Biochemist: The target is a Trm112p-domain-containing protein from Agaricomycetes, possibly just one domain of it: MVRLITHNILACHAKGCTSNNFPLQFQDVSIELREAEFNADFLRGFLPRLEWPALVGAARQLGDTSLPEEQPEMIDDEFLQKLHHVLLEIHVEEGAMVCPNCKHVYPISNGIPNMLLAEHEIG

The starting antibody Fv, numbered sequentially along each chain, is: VH: DVKLVESGGGLVKPGGSLKLSCAASGFTFSDYSMSWVRQTPEKRLEWVAIIAQGNGGKYYSDSVKGRFTISRDNAKNTLYLQMSSLKSEDTAMYYCTRLPPDYDSPDYKVYWGQGTSVTVSS VL: DIQMTQSPASLSASVGETVTITCRASGNIGKELAWYQQKQGKSPQLLVYNANNLADGVPSRFSGSGSGTQYSLKINSLQPEDFGSYYCQHYYKLPYTFGGGTKLEIK

Backbone model:
Amino acid sequence: MVRLITHNILACHAKGCTSNNFPLQFQDVSIELREAEFNADFLRGFLPRLEWPALVGAARQLGDTSLPEEQPEMIDDEFLQKLHHVLLEIHVEEGAMVCPNCKHVYPISNGIPNMLLAEHEIG
Amino acid sequence: DVKLVESGGGLVKPGGSLKLSCAASGFTFSDYSMSWVRQTPEKRLEWVAIIAQGNGGKYYSDSVKGRFTISRDNAKNTLYLQMSSLKSEDTAMYYCTRLPPDYDSPDYKVYWGQGTSVTVSS
Amino acid sequence: DIQMTQSPASLSASVGETVTITCRASGNIGKELAWYQQKQGKSPQLLVYNANNLADGVPSRFSGSGSGTQYSLKINSLQPEDFGSYYCQHYYKLPYTFGGGTKLEIK
């Protein structure tokens, strides 16, 4: 299932696409909301691994504007609850992710992104 | 002035289809998430569907998922709701809403149109 | 989903009285709560946003308060034009659910 925790590490891998290839841009997507178990320790530990501007931009594309533009210095429970929801509870079920550089399209069907490349697209 | 004008409501038989429109003016349409909210004859307010700014993500309530499609035409400043497989419980006043801008806006106002009536009856 | 429980469902009061309507959220909504007034035949109109901020043009006899899961709308010195229905709605996370409404009737 495509969640923003996964999206935050996905870059285009088409042949020759080596700059401006992250983050992938959502196009014509539909969303499901599914509750996940909240774990403050996991979220605190994961924060340093996040590409924050990419997360905020992707959340806005999915209609969630609750995260601050800059990662906050003080982490409280309200922030962690919003982060939890954005990272783990929004599921992209249908649509596509599109490379901002080369415009390659990675379809999403039944929550599964097709990250496979055709033979001519591999270096 | 922000202005939202709904149209396309009417009387329809169960199983039928309708397409609602919402003409928007007074703001940069593509910068805002838009939604449909309905009010039942019992006066309960229920959200129906939300479409994010630009051509972003679409969310549907469980009661309409698979039957309704929200869409927007940013060139025409118009929000749509395509309704199909209509049921008697879809009878309601349907409101178009403009949701607040992103979190860096100090103004979290929701704007409402005047509504369009949908009646699903034999 | 966060559920909003609004009370009372109906309320009668005289002009000049003070009334309070409450909403309880099933989880913390961080003051991301709006109050709406709906007069018969009209769309809902925003009264209060972010729990305690009055929308433009709303009389100061209206006030909102609360935090966490408990929120209130207070109307001081009730006026004849205040009758109608009142709804709370949270916008903390999707879906943005509404309270069941309160019908306010003037005696």
């Amino acid at each position: 299932m495509v969640r923003l925790i996964t999206h935050n590490i996905l870059a285009c891998h088409a042949k020759g696409c080596t700059s401006n290839n992250f983050p992938l841009q959502f196009q014509d997507v539909s969303i499901e909301l599914r509750e996940a178990e909240f774990n403050a320790d996991f979220l605190r530990g994961f924060l340093p691994r996040l590409e924050w501007p990419a997360l905020v931009g992707a959340a806005r594309q999915l209609g969630d504007t609750s995260l601050p533009e800059e990662q906050p210095e003080m982490i409280d429970d309200e922030f962690l609850q919003k982060l939890h929801h954005v990272l783990l509870e929004i599921h992209v079920e249908e649509g596509a992710m599109v490379c901002p550089n080369c415009k390659h399209v990675y379809p999403i069907s039944n929550g599964i992104p097709n990250m496979l490349l055709a033979e001519h697209e591999i270096g | 002035d922000v202005k939202l004008v709904e149209s396309g409501g009417g009387l329809v038989k169960p199983g039928g289809s309708l397409k609602l429109s919402c003409a928007a003016s007074g703001f940069t349409f593509s910068d805002y998430s838009m939604s449909w909210v309905r009010q039942t004859p019992e006066k309960r307010l229920e959200w129906v569907a939300i479409i994010a700014q630009g051509n972003g993500g679409k969310y549907y309530s469980d009661s309409v998922k698979g039957r309704f499609t929200i869409s927007r035409d940013n060139a025409k400043n118009t929000l749509y709701l395509q309704m199909s497989s209509l049921k008697s419980e879809d009878t309601a006043m349907y409101y178009c809403t403009r949701l607040p801008p992103d979190y860096d806006s100090p103004d979290y106002k929701v704007y409402w149109g005047q509504g369009t009536s949908v009646t699903v009856s034999s | 989903d966060i559920q909003m429980t609004q009370s009372p469902a109906s309320l009668s009061a005289s002009v000049g009285e003070t009334v309070t309507i409450t909403c309880r959220a099933s989880g913390n909504i961080g003051k991301e709560l709006a109050w709406y007034q709906q007069k018969q035949g009209k769309s809902p109109q925003l009264l209060v946003y972010n729990a305690n901020n009055l929308a433009d043009g709303v009389p100061s006899r209206f006030s909102g308060s609360g935090s966490g899961t408990q929120y209130s709308l207070k109307i001081n010195s009730l006026q004849p034009e205040d009758f109608g229905s009142y709804y709370c709605q949270h916008y903390y996370k999707l879906p943005y659910t509404f309270g069941g409404g309160t019908k306010l009737e003037i005696k």

Structural biologist: The structures and outcomes here are computational predictions, not measurements, so experiments might show different effects on binding.

Biochemist: What happens with H:N55S+H:G57N+H:Y59V, in the heavy chain's CDR-H2?

Structural biologist: That mutant is far inferior to the start by the score. Originally, H:N55 grazes target D28, H:G57 forms a backbone hydrogen bond with target Q61, and H:Y59 rests against target I31 and L33. With the swaps, no reliable binding arrangement emerges, and none can be blamed individually. The start remains the incumbent.

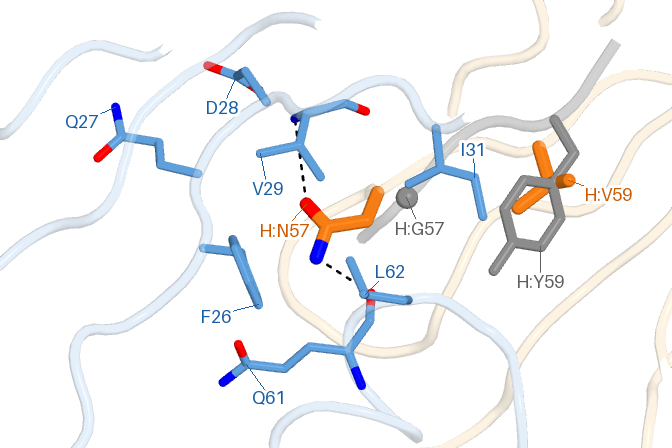
H:G57N and H:Y59V near target V29, I31, Q61 and L62, with old side chains in gray, new ones in orange and target residues in blue. Only one of the repeated predictions is pictured each time, with dashes for its possible hydrogen bonds; only those that persist from model to model count as bonds in the text.

Biochemist: And H:Y59L alone?

Structural biologist: It is predicted to be beneficial and becomes the incumbent. Leucine lies against the same target strand residues as tyrosine, I31 and L33. The partners are unchanged, so I can only infer that a purely aliphatic side chain of this length fits that hydrophobic patch better.

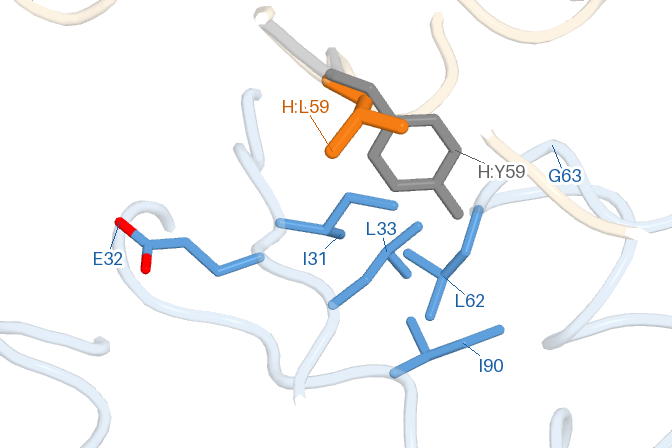
H:Y59L beside target I31, L33 and L62.

Biochemist: What about L:E32Y, in the light chain's CDR-L1?

Structural biologist: It is computed to be unfavorable, so we don't keep it. The glutamate forms a salt bridge with K82 on a target helix, though it also sits near the like-charged target E78. Tyrosine lies against K82 and hydrogen-bonds to it, which may not repay the lost charge pairing in this setting. Meanwhile, H:Y103 trades its backbone hydrogen bond with target T65 for a packing contact.

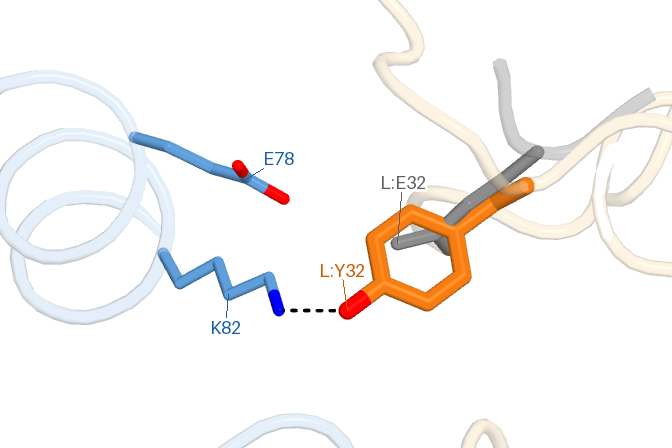
L:E32Y with target E78 and K82.

Biochemist: How does H:Y103Q do, in CDR-H3?

Structural biologist: It is predicted to be roughly neutral, and the incumbent stays. Tyrosine lies along target S66, L67 and P68 and makes a backbone hydrogen bond with T65. Glutamine preserves that bond and the S66 contact but gives up the other two, suggesting that the ring contributes little.

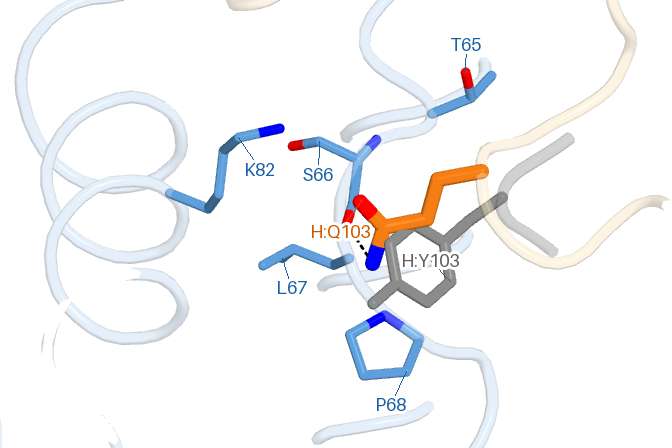
H:Y103Q alongside target T65, S66, L67 and P68.

Biochemist: What does L:L94M do, in CDR-L3?

Structural biologist: This swap is predicted to stabilize the complex and is carried forward with H:Y59L. Leucine only brushes target L33, G63 and H85, whereas methionine settles against G63. That loop glycine has no side chain, and a longer, flexible, unbranched residue may reach its backbone more easily.

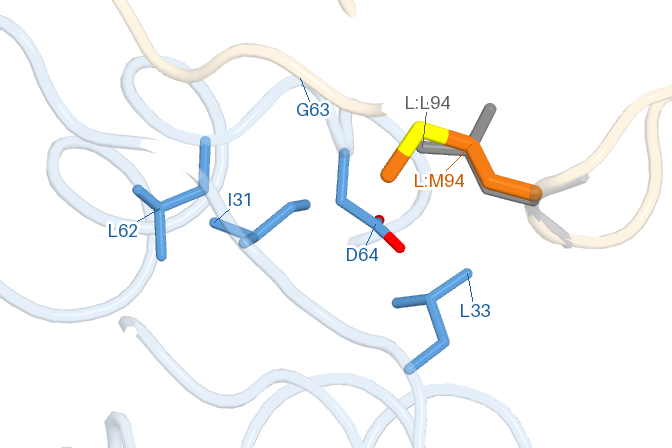
L:L94M near target L33, L62 and G63.

Biochemist: With that methionine in place, how does L:E32Y fare?

Structural biologist: It is inferior to the incumbent by the score. The salt bridge to target K82 goes, and this time tyrosine only leans on the lysine, with no hydrogen bond. Removing the repulsion from target E78 apparently isn't enough compensation, so the glutamate stays.

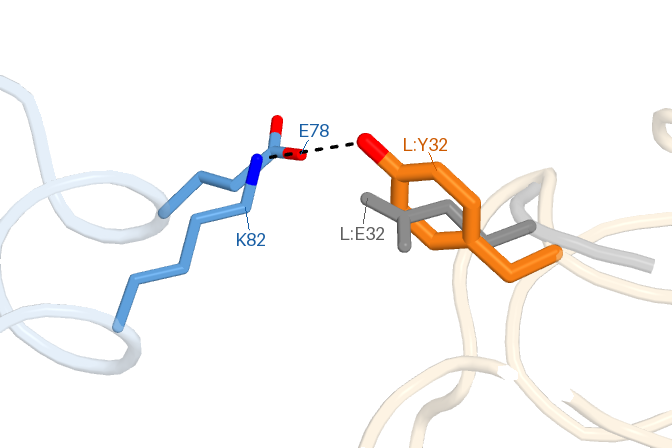
L:E32Y next to target K82 and E78.

Biochemist: And H:Y103Q on this same incumbent?

Structural biologist: The score is essentially unchanged, so the swap isn't adopted. Tyrosine's contacts with target L67 and P68 give way to contact with S66 and a backbone hydrogen bond with T65. The two ways of holding this loop seem about equivalent.

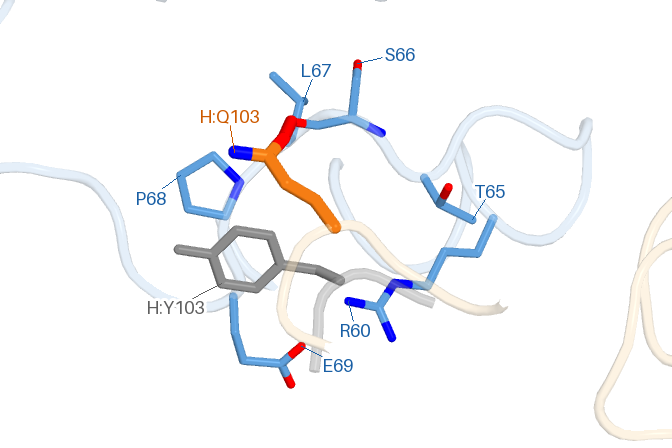
H:Y103Q by the target loop containing T65, S66, L67 and P68.

Biochemist: What comes of H:G57A, in CDR-H2?

Structural biologist: It is predicted to be about neutral, and we keep the glycine. The backbone hydrogen bond with target Q61 survives, and the new methyl group meets target L62. Elsewhere, the framework residue H:K65 stops packing against target E32. There seems to be room for a methyl, but no net gain.

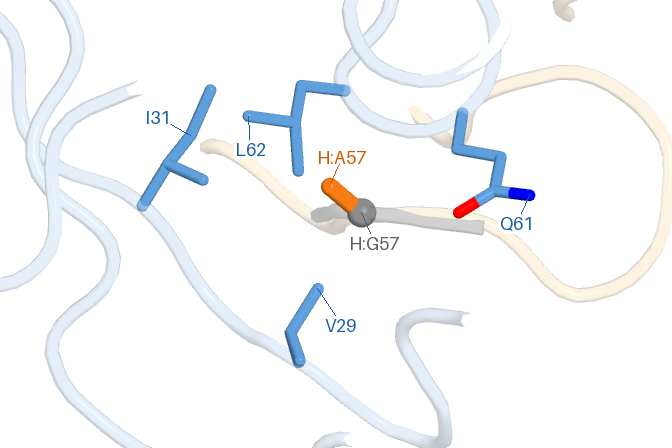
H:G57A near target Q61 and L62.

Biochemist: How about H:S33L, in CDR-H1?

Structural biologist: That one is predicted to destabilize the complex and is dropped. Serine hardly reaches target G63, while leucine sits against it. The added contact doesn't explain the decline, though the bulk may be awkward so close to the target backbone.

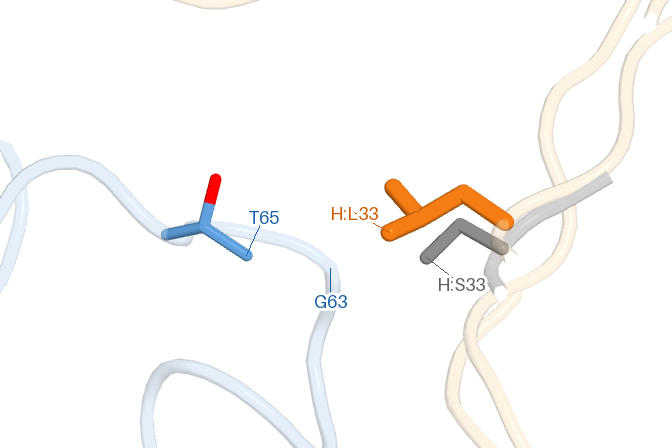
H:S33L with target G63 and T65.

Biochemist: What is the effect of L:Y96L, in CDR-L3?

Structural biologist: It is computed to be strongly unfavorable, so the tyrosine stays. Tyrosine just grazes target G63, and leucine makes no consistent contact with the target. So small a loss hardly accounts for the result. Residues here often lie between the heavy and light domains, so the ring may support the binding site's shape.

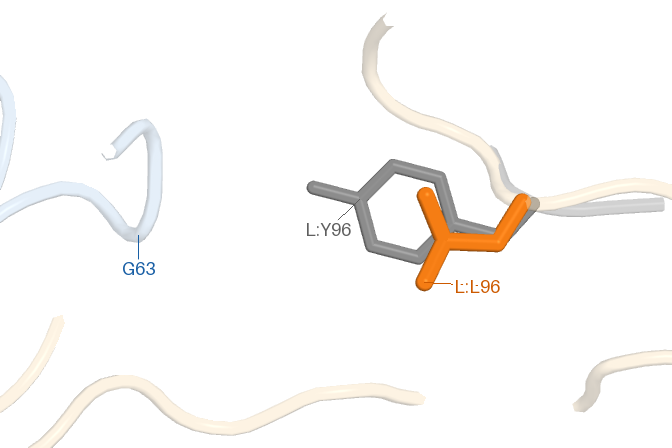
L:Y96L near target G63.

Biochemist: And L:K93S, in the same loop?

Structural biologist: The prediction is that it's severely deleterious, leaving the incumbent in place. Lysine lies against H85 and forms a salt bridge with E89, both on a target helix. With serine, the complex has no dependable modelled arrangement. Serine lacks both the reach and the charge, and either could matter.

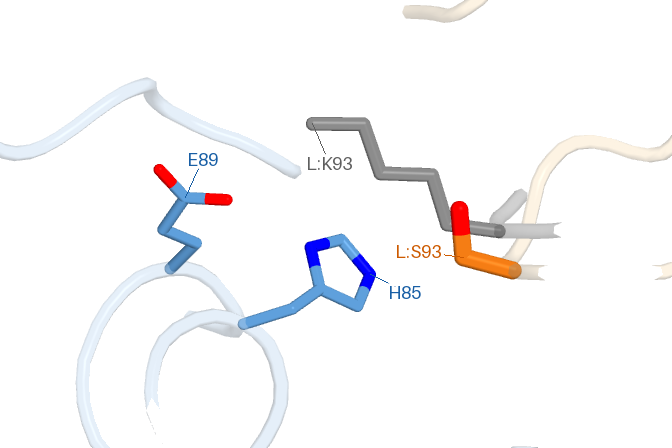
L:K93S with target H85 and E89.

Biochemist: What does H:A52Q give, in CDR-H2?

Structural biologist: A mutant far inferior by the score, which we discard. Alanine lightly touches target R60, Q61, L62 and G63, where a helix runs into a loop. With glutamine, the binder can't be placed with confidence. I suspect the gap is too tight for a long side chain.

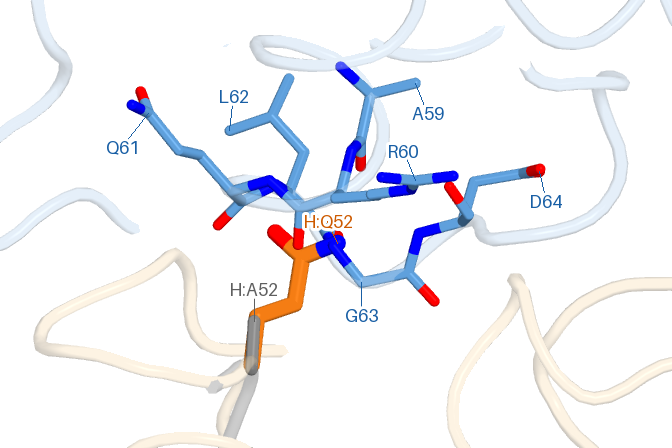
H:A52Q laid onto the earlier design's pose, near target R60, Q61, L62 and G63.

Biochemist: And H:A52G?

Structural biologist: Glycine is computed to be favorable and joins H:Y59L and L:L94M in the incumbent. It still skims target R60, Q61 and G63, though no longer L62. The gains appear elsewhere: neighboring H:Q53 now rests on target R60 and forms a backbone hydrogen bond with it, and H:D104 meets target P68. Removing the methyl probably lets CDR-H2 settle closer, which would also fit the glutamine result.

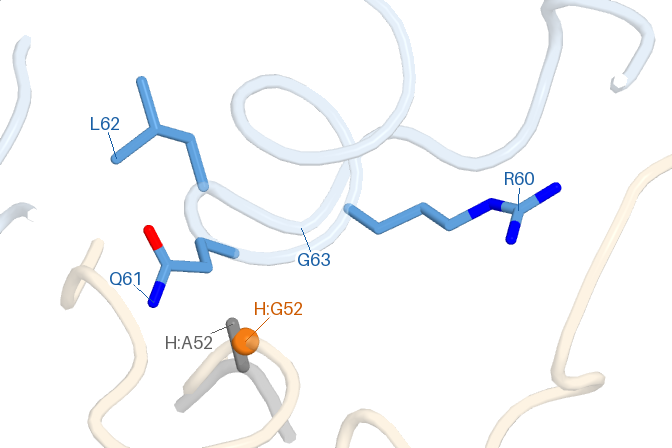
H:A52G beside target R60, Q61, L62 and G63.

Biochemist: What about H:D102E+H:Y103Q+L:E32Y, across CDR-H3 and CDR-L1?

Structural biologist: The combination is superior by the score and becomes the incumbent. H:E102 retains the aspartate's packing and salt bridge with target R60, although it comes close to the like-charged target E69. H:Q103 lets go of target L67 and P68, keeps S66 and the backbone bond with T65, and adds hydrogen bonds to T65 and K82. L:Y32 gives up the salt bridge with target K82, instead lying against it and hydrogen-bonding to both K82 and E78.

The unchanged H:D104 now forms its own salt bridge with target K82, while losing its contact with P68 and its hydrogen bond to the E69 backbone. L:N28 also loses a hydrogen bond to target E78.

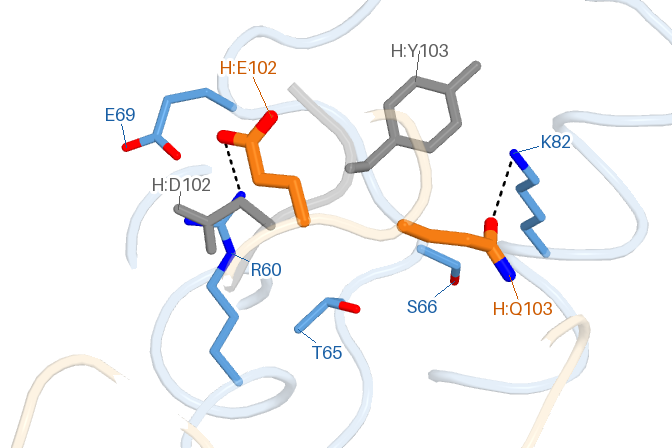
H:Y103Q and H:D102E near target R60, T65, S66, E69 and K82, with the old binder laid onto the new pose.

Biochemist: How does that square with the single swaps?

Structural biologist: Alone, L:E32Y is predicted to be deleterious and H:Y103Q neutral. Perhaps tyrosine becomes acceptable once H:D104 supplies target K82 with a negative partner. But H:D102E is never tested alone, and the background now includes H:A52G, so no single swap can take the credit.

Biochemist: Which design is best overall?

Structural biologist: This incumbent, carrying H:A52G+H:Y59L+H:D102E+H:Y103Q+L:E32Y+L:L94M. It is far superior to the start by the score, and its interface is predicted with confidence.

Its sequence is: VH: DVKLVESGGGLVKPGGSLKLSCAASGFTFSDYSMSWVRQTPEKRLEWVAIIGQGNGGKLYSDSVKGRFTISRDNAKNTLYLQMSSLKSEDTAMYYCTRLPPEQDSPDYKVYWGQGTSVTVSS VL: DIQMTQSPASLSASVGETVTITCRASGNIGKYLAWYQQKQGKSPQLLVYNANNLADGVPSRFSGSGSGTQYSLKINSLQPEDFGSYYCQHYYKMPYTFGGGTKLEIK

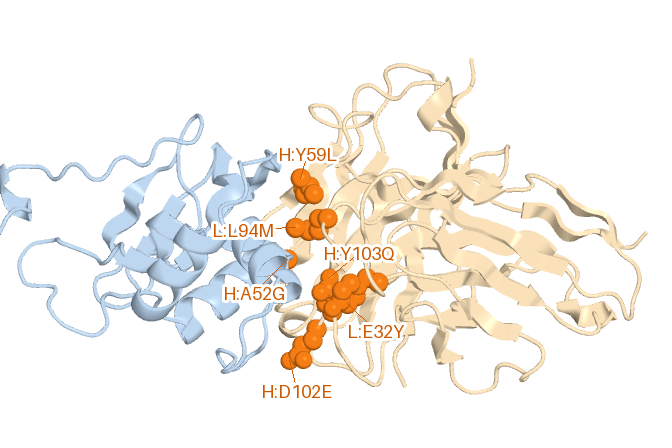
The whole final complex, with the target in pale blue, the binder in pale orange and side chains that differ from the start as orange spheres.

Biochemist: So what does this target want from a binder?

Structural biologist: The predictions favor a close backbone fit from CDR-H2, with H:Q53 bonding to target R60, H:G57 to Q61, and H:K58 to V29 and I31. That goes with glycine at H:52 and glycine or alanine at H:57. They also favor leucine at H:59 against target I31 and L33, and methionine at L:94 against target G63.

Around these, the preferred design pairs charges: L:K93 with target E89, H:K65 with target E32, and acids at H:102 and H:104 with target R60 and K82. Glutamine at H:103 and tyrosine at L:32 add hydrogen bonds around K82, but are favored only in combination with H:D102E.

The predictions argue against added bulk at H:52 or H:33, trimming L:K93 or L:Y96, combining H:N55S+H:G57N+H:Y59V, and taking away target K82's acidic partner without providing another.